# Substitutions in an antibody Fv against a Spirosoma LytTR-type protein

The target was an HTH LytTR-type domain-containing protein from Spirosoma. Its site combined tyrosine-rich strands and adjoining loops with a positively charged flank.

Target sequence: MNKQTHQTDQTIKIPGIVKPISIGLITHCKGYGNYTLIYRLGEKYPIVSSWTLKLFEKQLPSFLRANKSTLINHRHIMSIERLDGRSLEFMLANDGPVMVARRRVQGIRAKLAQLQNQQESAASFARLA

Starting Fv: VH: EVQLVQSGAEVKKPGESLKISCKGSGYNFEDYGIGWVRQMPGKGLEWMGLIIIIVLFTEYSPSFQGQVTISADKSITTAYLQWSSLKASDTAMYYCARFDGVDENSYHSWGQGTLVTVSS VL: DIVMTQTPLSSPVTLGQPASISCRSSQSVLYDDDDTRLSWLQQRPGQPPRLLIYEASNRASGVPDRFSGSGAGTDFTLKISRVEAEDVGVYYCMQLAQFPHTFGGGTKVEIK

Structure prediction before any mutation:
């Protein structure tokens, strides 16, 4: 099985939620006090979890921590906008734009390059521009 | 401009019900939460709880669990604090404040307060 | 619950002189390794609370630079470098690291 198939078929089990959640359908997670809101493609409303955003980041290692309140599934980024050279903004289908915190920009770029290289190694396809 | 406008002062008797309101404007109401804070006469601030508007999910302080009901109506961008049976000890100023989990925006915007007086 | 303890209870101060307010939490208010969820609020007489400081040391928009916050872990300080008449009121620290959110008992700043 390749990495893409594993990610789209995999689920995460969250305490207090009966049905495991498809990781491939998660678009992003937002911190909300002691709770995390989990947004999914095709769903109007998020799921409320008592896990912290930090715990979700550990359980979802391919996701990008854009800022202190937002964790993004890179597979659901519609576009990336570079503002004034060193700023990043991610566009998502189901939410408004997400600004990357300045201190996280370099780490985000490195992680995106790593994820694209893994895809290119498995599939021999074009790199992220 | 972000604004939270609360309903007017209330004078009530013990045992009566009451529902006070906090209307938000100048922002996308369901993207944020609304918290409620009590201040008894001459006393400090007490966090009562909040509502996560997008899912209408409530979190209560243990001190207020079962004592009040927090709710909202997204269609009129309004949050509510409600008692089924008021006590004299409910005499206080009640504030609403906006919450979104990001410290900069959390508790930055406050309502003007609603004075509730409960007397025999 | 995280208990927030403020000292002093009352801080009478001469106009133009500094004021310093202490807040201690019963446990860490650190979220996500580097996010200190500690705020300072000002409540002027007859007004709702106003956010002064967030994340221990950042001034909210429109707050004069005579207000500064510092501290880490469980010990925090709000300083007013030169107290003005408009600074009269009660100051609260507040933690947002976990529910329930909790306030300190308040410190009344007044002109003597």
């Amino acid at each position: 099985m390749n990495k893409q198939t594993h990610q789209t078929d995999q689920t995460i089990k969250i305490p207090g939620i009966v049905k495991p959640i498809s990781i491939g359908l998660i678009t992003h997670c937002k911190g909300y006090g002691n709770y995390t809101l989990i947004y999914r493609l095709g769903e109007k409303y998020p799921i409320v979890s008592s896990w912290t955003l930090k715990l979700f980041e550990k359980q979802l290692p391919s996701f990008l921590r854009a800022n202190k309140s937002t964790l993004i599934n890179h597979r659901h980024i519609m576009s990336i906008e570079r503002l004034d050279g060193r700023s990043l903004e991610f566009m998502l289908a189901n939410d408004g734009p997400v600004m990357v915190a300045r201190r996280r920009v370099q780490g985000i770029r490195a992680k995106l390059a790593q994820l694209q290289n893994q895809q290119e190694s498995a599939a021999s396809f074009a790199r992220l521009a | 401009e972000v604004q939270l406008v609360q309903s007017g002062a209330e004078v009530k008797k013990p045992g009566e019900s009451l529902k006070i309101s906090c209307k938000g404007s100048g922002y996308n109401f369901e993207d944020y939460g609304i918290g409620w804070v009590r201040q008894m006469p001459g006393k400090g601030l007490e966090w009562m709880g909040l509502i996560i508007i997008i899912v209408l999910f409530t979190e209560y302080s243990p001190s207020f669990q079962g004592q009040v009901t927090i709710s909202a109506d997204k269609s009129i961008t309004t949050a509510y604090l409600q008692w089924s049976s008021l006590k004299a000890s409910d005499t206080a100023m009640y504030y609403c404040a906006r919450f979104d989990g990001v410290d900069e925006n959390s508790y930055h915007s406050w309502g003007q307060g609603t004075l509730v007086t409960v007397s025999s | 619950d995280i208990v927030m303890t403020q000292t002093p209870l009352s801080s009478p101060v001469t106009l133009g002189q500094p004021a310093s307010i202490s807040c201690r939490s019963s446990q860490s208010v650190l979220y996500d390794d580097d996010d200190t969820r500690l705020s300072w609020l000002q409540q002027r007489p007859g007004q709702p609370p106003r956010l002064l400081i967030y994340e221990a040391s950042n001034r909210a928009s429109g707050v004069p630079d005579r207000f500064s916050g510092s501290g880490a872990g469980t010990d925090f300080t709000l300083k007013i470098s030169r107290v003005e008449a408009e600074d009269v009121g009660v100051y609260y620290c507040m933690q947002l690291a976990q529910f329930p959110h909790t306030f300190g008992g308040g410190t009344k700043v007044e002109i003597k």

Initially, the heavy chain covered target Tyr32, Tyr35, Tyr45, Pro46 and Val48, while the light chain met target Asn34, Thr52 and basic residues including Lys54 and Lys68. Numbering is sequential along each chain. All structures and binding changes came from computational modelling, not measurement.

## Heavy F57H

Heavy Phe57, in CDR-H2, rested against target Tyr35 and Val48. Relative to the starting design, F57H was predicted to bind about the same and was not kept. Histidine preserved that packing and hydrogen-bonded to target Tyr35, without evident benefit here.

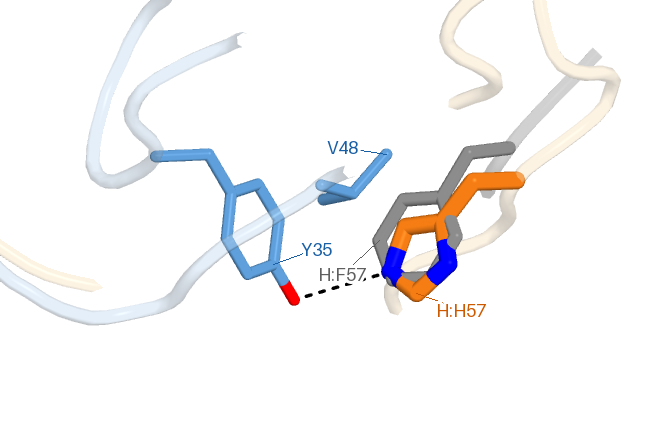
Heavy F57H beside target Tyr35 and Val48, with the old side chain gray, the new one orange and target residues blue. Each close-up shows one of several predicted models, with close polar atoms joined by dashes; the text counts only contacts that most of the models share.

## Light Y31F

Light Tyr31, in CDR-L1, lay against target Thr52. Checked in silico, Y31F looked like a wash. Phenylalanine touched target Asn34 and Thr52, suggesting that the hydroxyl was dispensable.

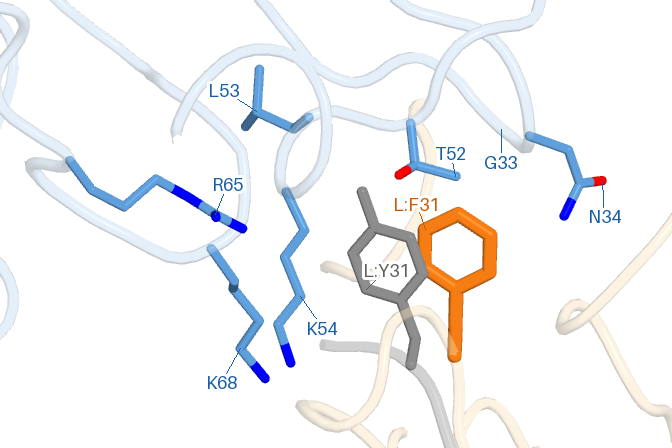
Light Y31F with target Asn34, Thr52 and nearby residues.

## Heavy G101T

Heavy Gly101, in CDR-H3, only grazed target Gly31, Tyr32 and Gly33. With G101T, predicted affinity stayed about level. Threonine leaned on target Tyr32 while heavy Val55 lost contact with target Val48, possibly an even trade.

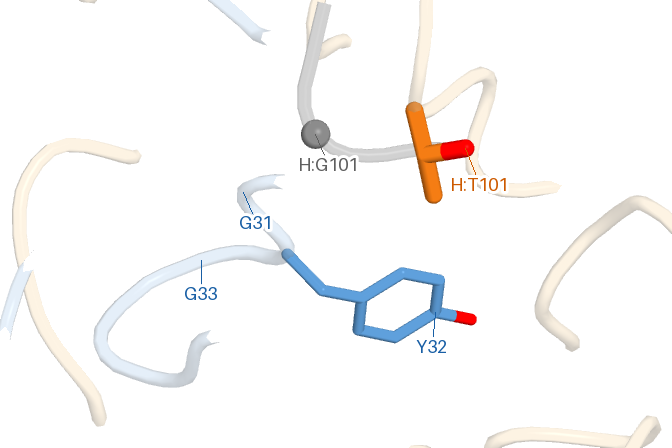
Heavy G101T with target Gly31, Tyr32 and Gly33.

## Light Y31D

Y31D replaced the light-chain ring beside target Thr52 with a short acid. This design was predicted to grip less firmly than the current lead, still the starting Fv. Its pose was too uncertain to interpret, though lost ring packing was a plausible cause.

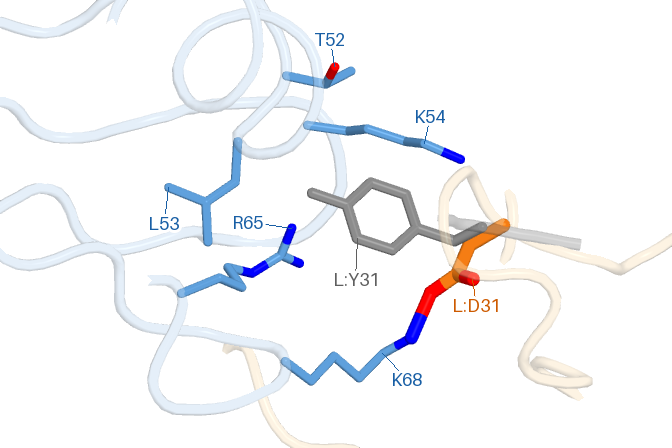
Light Y31D with target Thr52, Lys54, Arg65 and Lys68.

## Light H101Y

Light His101, in CDR-L3, had no consistent target contact. H101Y was predicted to bind better, and this design became the current lead. Tyrosine hydrogen-bonded to target Asn34, and packing shifted elsewhere: light Tyr31 reached target Asn34 and heavy Ile52 reached target Tyr35, while losses included the salt bridge from light Asp32 to target Arg65. The longer side chain may have helped seat the Fv around the target loop.

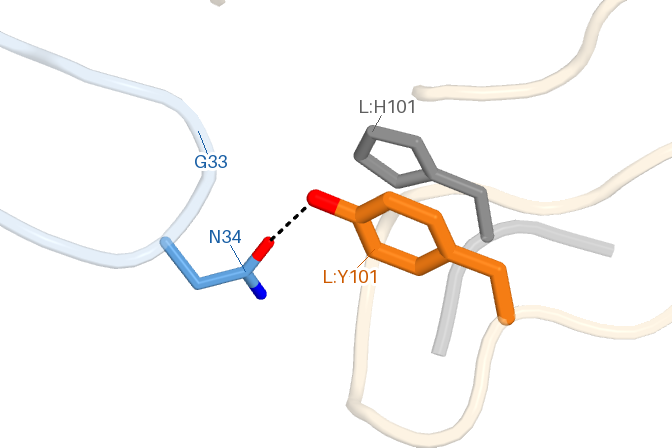
Light H101Y with target Gly33 and Asn34.

## Heavy F57H alongside light Tyr101

In the current lead, heavy Phe57 touched target Tyr35. Modelled in this background, F57H looked like an upgrade and was carried forward. Histidine added a hydrogen bond to that tyrosine while retaining the packing, and light Asp35 settled against target Lys68. The same bond had formed earlier without benefit, so its value apparently depended on the surrounding interface.

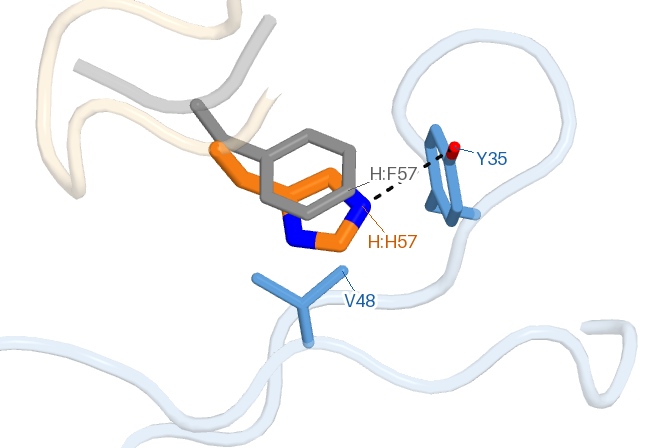
Heavy F57H with target Tyr35 and Val48.

## Light Y31S

Light Tyr31 now lay against target Asn34 and Thr52 and hydrogen-bonded to the backbone of that asparagine. With Y31S, computed affinity fell sharply. Serine made no lasting contact, and light Asp32 and Asp34 lost bonds to target Lys54, suggesting that the ring also positioned the rest of CDR-L1.

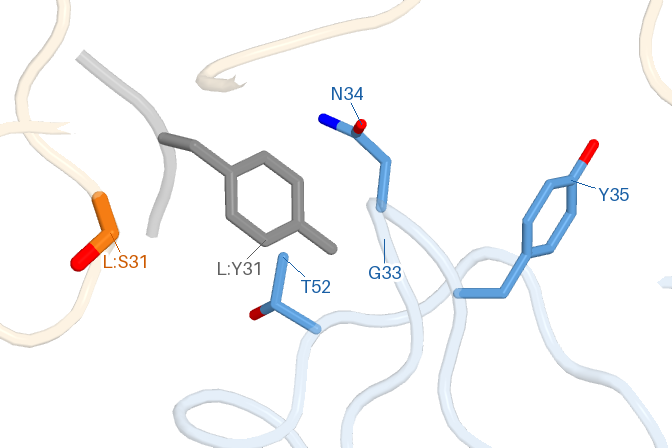
Light Y31S with target Gly33, Asn34, Tyr35 and Thr52.

## Heavy F99W

Heavy Phe99, in CDR-H3, covered target Tyr32 and Gly33, its backbone hydrogen-bonding to the former. F99W yielded a design expected to grip about as firmly as the current lead. Tryptophan extended to target Tyr35, and heavy Asp31 supplied a backbone bond to target Tyr32 instead. There seemed to be room for a larger ring but little reward.

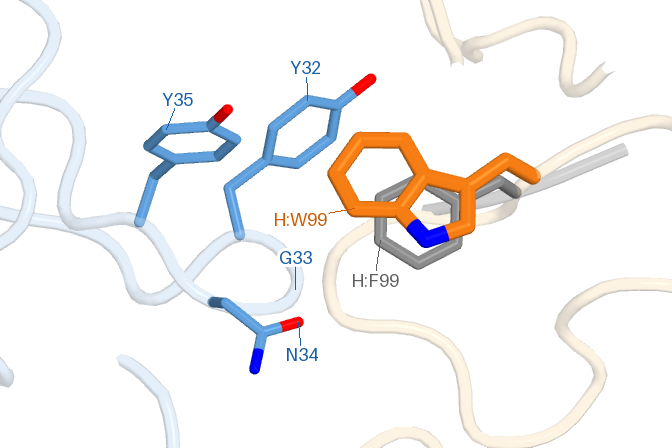
Heavy F99W with target Tyr32 through Tyr35.

## Light Y31H

Y31H put a smaller, more polar ring where light Tyr31 met target Asn34 and Thr52. Relative to the current lead, it was predicted to bind worse. Histidine held no stable contact, and bonds from light Asp32 and Asp34 to target Lys54 disappeared. Aromaticity alone was apparently insufficient.

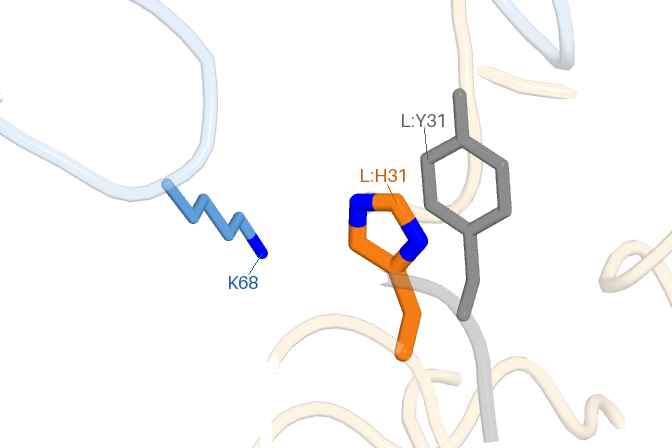
Light Y31H with target Lys68, the old binder superimposed on the new pose.

## Light D32R

Light Asp32 nestled against target Thr52 and Lys54, hydrogen-bonding to each. In silico, D32R looked like a major downgrade. No reliable pose emerged, but a long, positive side chain would plausibly disrupt those bonds and repel this basic flank.

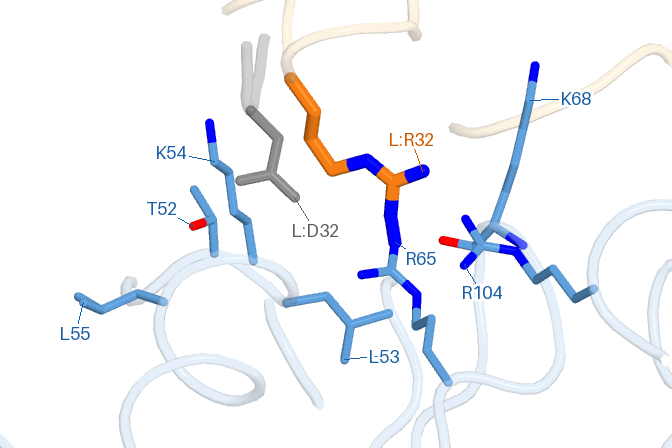
Light D32R with target Thr52, Lys54, Arg65, Lys68 and Arg104.

## Light Y101A

Light Tyr101 touched and hydrogen-bonded to target Asn34. With Y101A, predicted affinity stayed roughly level, and the current lead kept tyrosine. Alanine lost those contacts, and light Asp35 disengaged from target Lys68. New hydrogen bonds from heavy Asp103 to target Lys68 and heavy Asn105 to target Gly33 may have compensated.

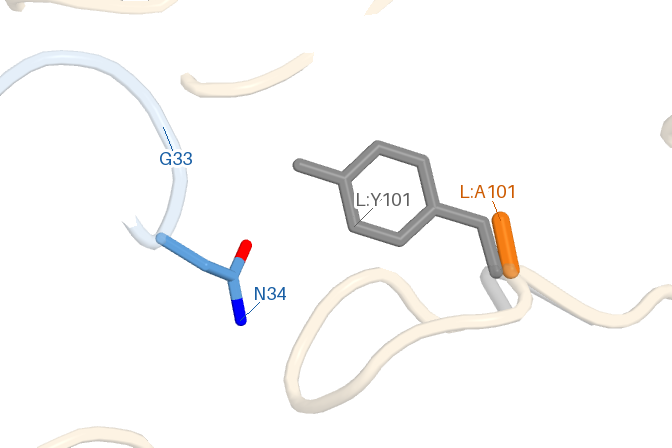
Light Y101A with target Gly33 and Asn34.

## Heavy E104K

Heavy Glu104, in CDR-H3, had no regular partner on the target. E104K yielded a design predicted to grip more firmly, which became the current lead. Lysine found no partner either, and light Asp35 lost its packing against target Lys68. The contacts did not explain the gain.

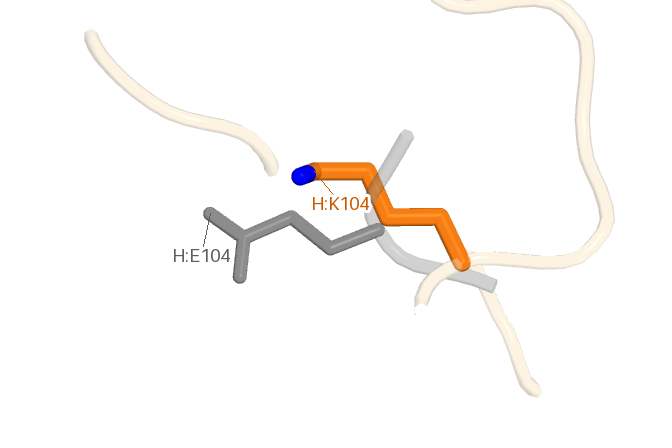
Heavy E104K, with no target residue close enough to draw.

## Heavy G101V

Heavy Gly101 now shared a backbone-to-backbone hydrogen bond with target Gly33. G101V was predicted to bind worse than the current lead. Valine touched target Tyr32, but the backbone bond vanished and heavy Phe99 lost its hold on that tyrosine. The added side chain likely obstructed the close approach of the loops.

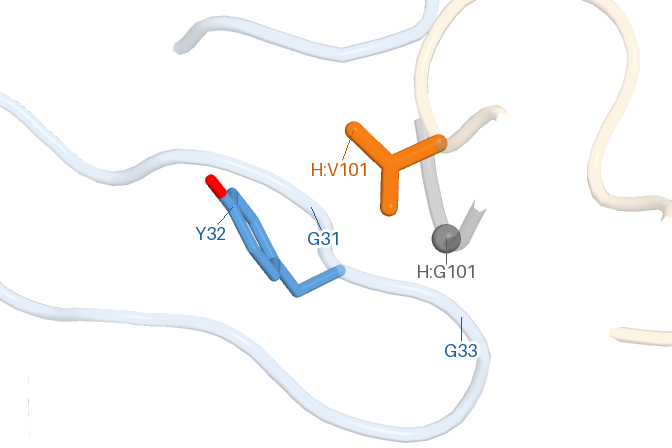
Heavy G101V with target Gly31, Tyr32 and Gly33.

## Heavy G101F

G101F placed a ring at the same heavy-chain glycine, the backbone partner of target Gly33. In the calculations, it looked like a severe downgrade. Phenylalanine contacted target Tyr32 and Gly33 without making the backbone bond, while target Tyr32 lost its hydrogen bond with heavy Phe99 and its packing with heavy Val102. Greater bulk seemed to cost more.

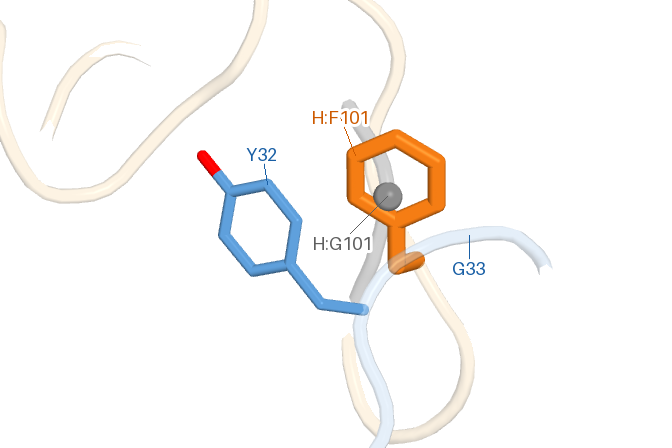
Heavy G101F with target Tyr32 and Gly33.

## Light E55K

Light Glu55, in CDR-L2, formed a salt bridge with target Lys68. With E55K, modelled affinity stayed about level, and glutamate was retained. The substitution left like charges close together, perhaps tolerated because lysines are flexible and light Asp35 still paired with target Lys68.

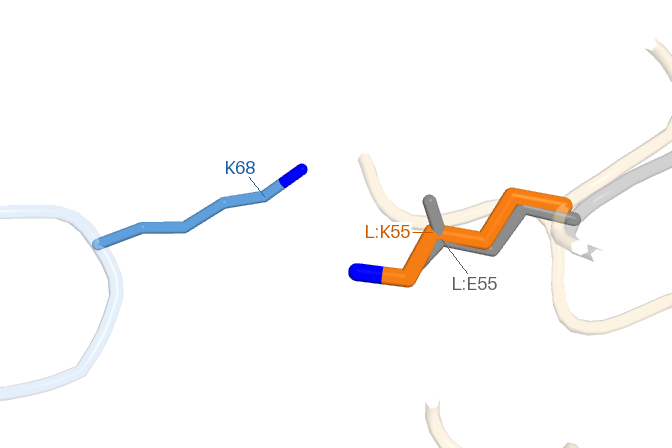
Light E55K with target Lys68.

## Light Y31F in the current lead

Light Tyr31 still contacted target Asn34 and Thr52 and bonded to the former's backbone. Y31F was predicted to hold the target about as firmly and was not adopted. Phenylalanine kept only the packing against target Asn34, while light Asp33 replaced light Asp34 in pairing with target Lys54. Again, the ring seemed to matter more than the hydroxyl.

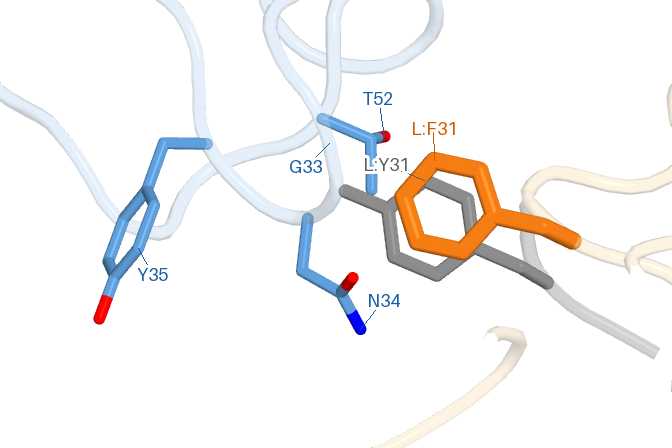
Light Y31F with target Gly33, Asn34, Tyr35 and Thr52.

## Light Y101N

Y101N exchanged light Tyr101, which touched and bonded to target Asn34, for a short amide. It was predicted to bind far worse than the current lead. Asparagine made no persistent contact, light Tyr31 lost its bond to target Asn34, and heavy His57 and Val102 lost some packing, although CDR-L1 gained salt bridges. Since alanine had been tolerated in an earlier lead, a poorly accommodated polar group was a likelier cause than the missing ring alone.

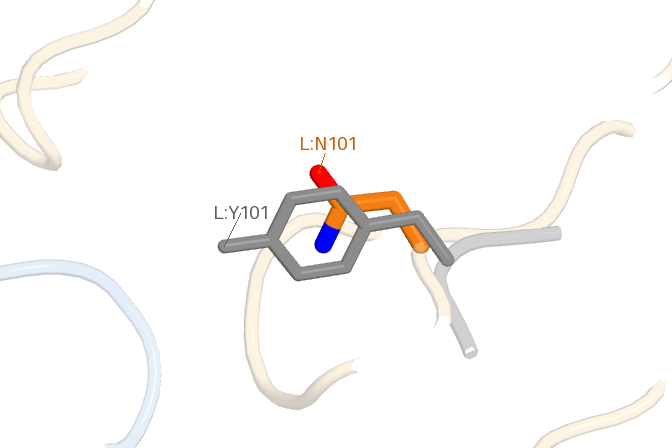
Light Y101N, the old binder superimposed on the new pose, with no target residue near enough to draw.

## Heavy F57H/E104K with light H101Y

The best design carried heavy F57H/E104K and light H101Y. It was predicted to bind far better than the starting Fv, with moderate confidence in its modelled interface.

Final Fv: VH: EVQLVQSGAEVKKPGESLKISCKGSGYNFEDYGIGWVRQMPGKGLEWMGLIIIIVLHTEYSPSFQGQVTISADKSITTAYLQWSSLKASDTAMYYCARFDGVDKNSYHSWGQGTLVTVSS VL: DIVMTQTPLSSPVTLGQPASISCRSSQSVLYDDDDTRLSWLQQRPGQPPRLLIYEASNRASGVPDRFSGSGAGTDFTLKISRVEAEDVGVYYCMQLAQFPYTFGGGTKVEIK

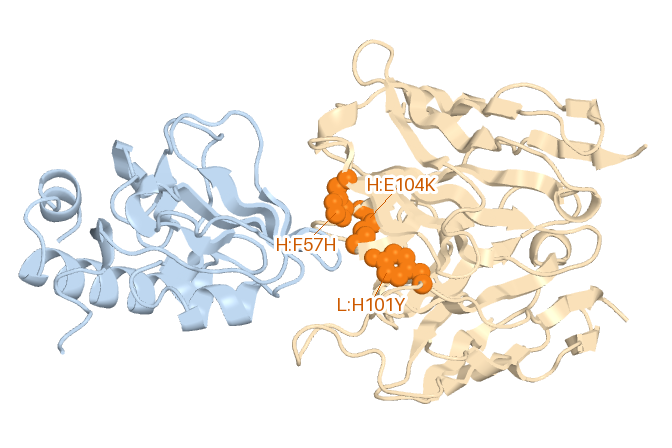
The final complex, with the target pale blue, the binder pale orange and side chains differing from the start as orange spheres.

## What the predictions favored

The modelled interface centered on target Tyr32 through Tyr35. Predictions favored a large aromatic at heavy 99, either phenylalanine or tryptophan, and glycine at heavy 101 for close backbone contact. Threonine was tolerated there before that backbone bond appeared, but valine and especially phenylalanine were penalized afterward. Histidine at heavy 57 suited target Tyr35 once light Tyr101 was present. At light 101, tyrosine was preferred to histidine, alanine roughly matched tyrosine, and asparagine was the residue to avoid. Heavy Ile52, Ile54 and Val55 supplied hydrophobic packing but were never varied.

In CDR-L1, the predictions favored a six-membered aromatic ring at light 31 over serine, aspartate or histidine, and aspartate over arginine at light 32, beside target Thr52 and Lys54. Charge preferences were local: lysine was tolerated at light 55 and, for unexplained reasons, favored at heavy 104. Overall, the predictions favored preserving the close fit around target Gly33 and Asn34 and the hold of CDR-L1 on target Lys54 over simply adding bulk.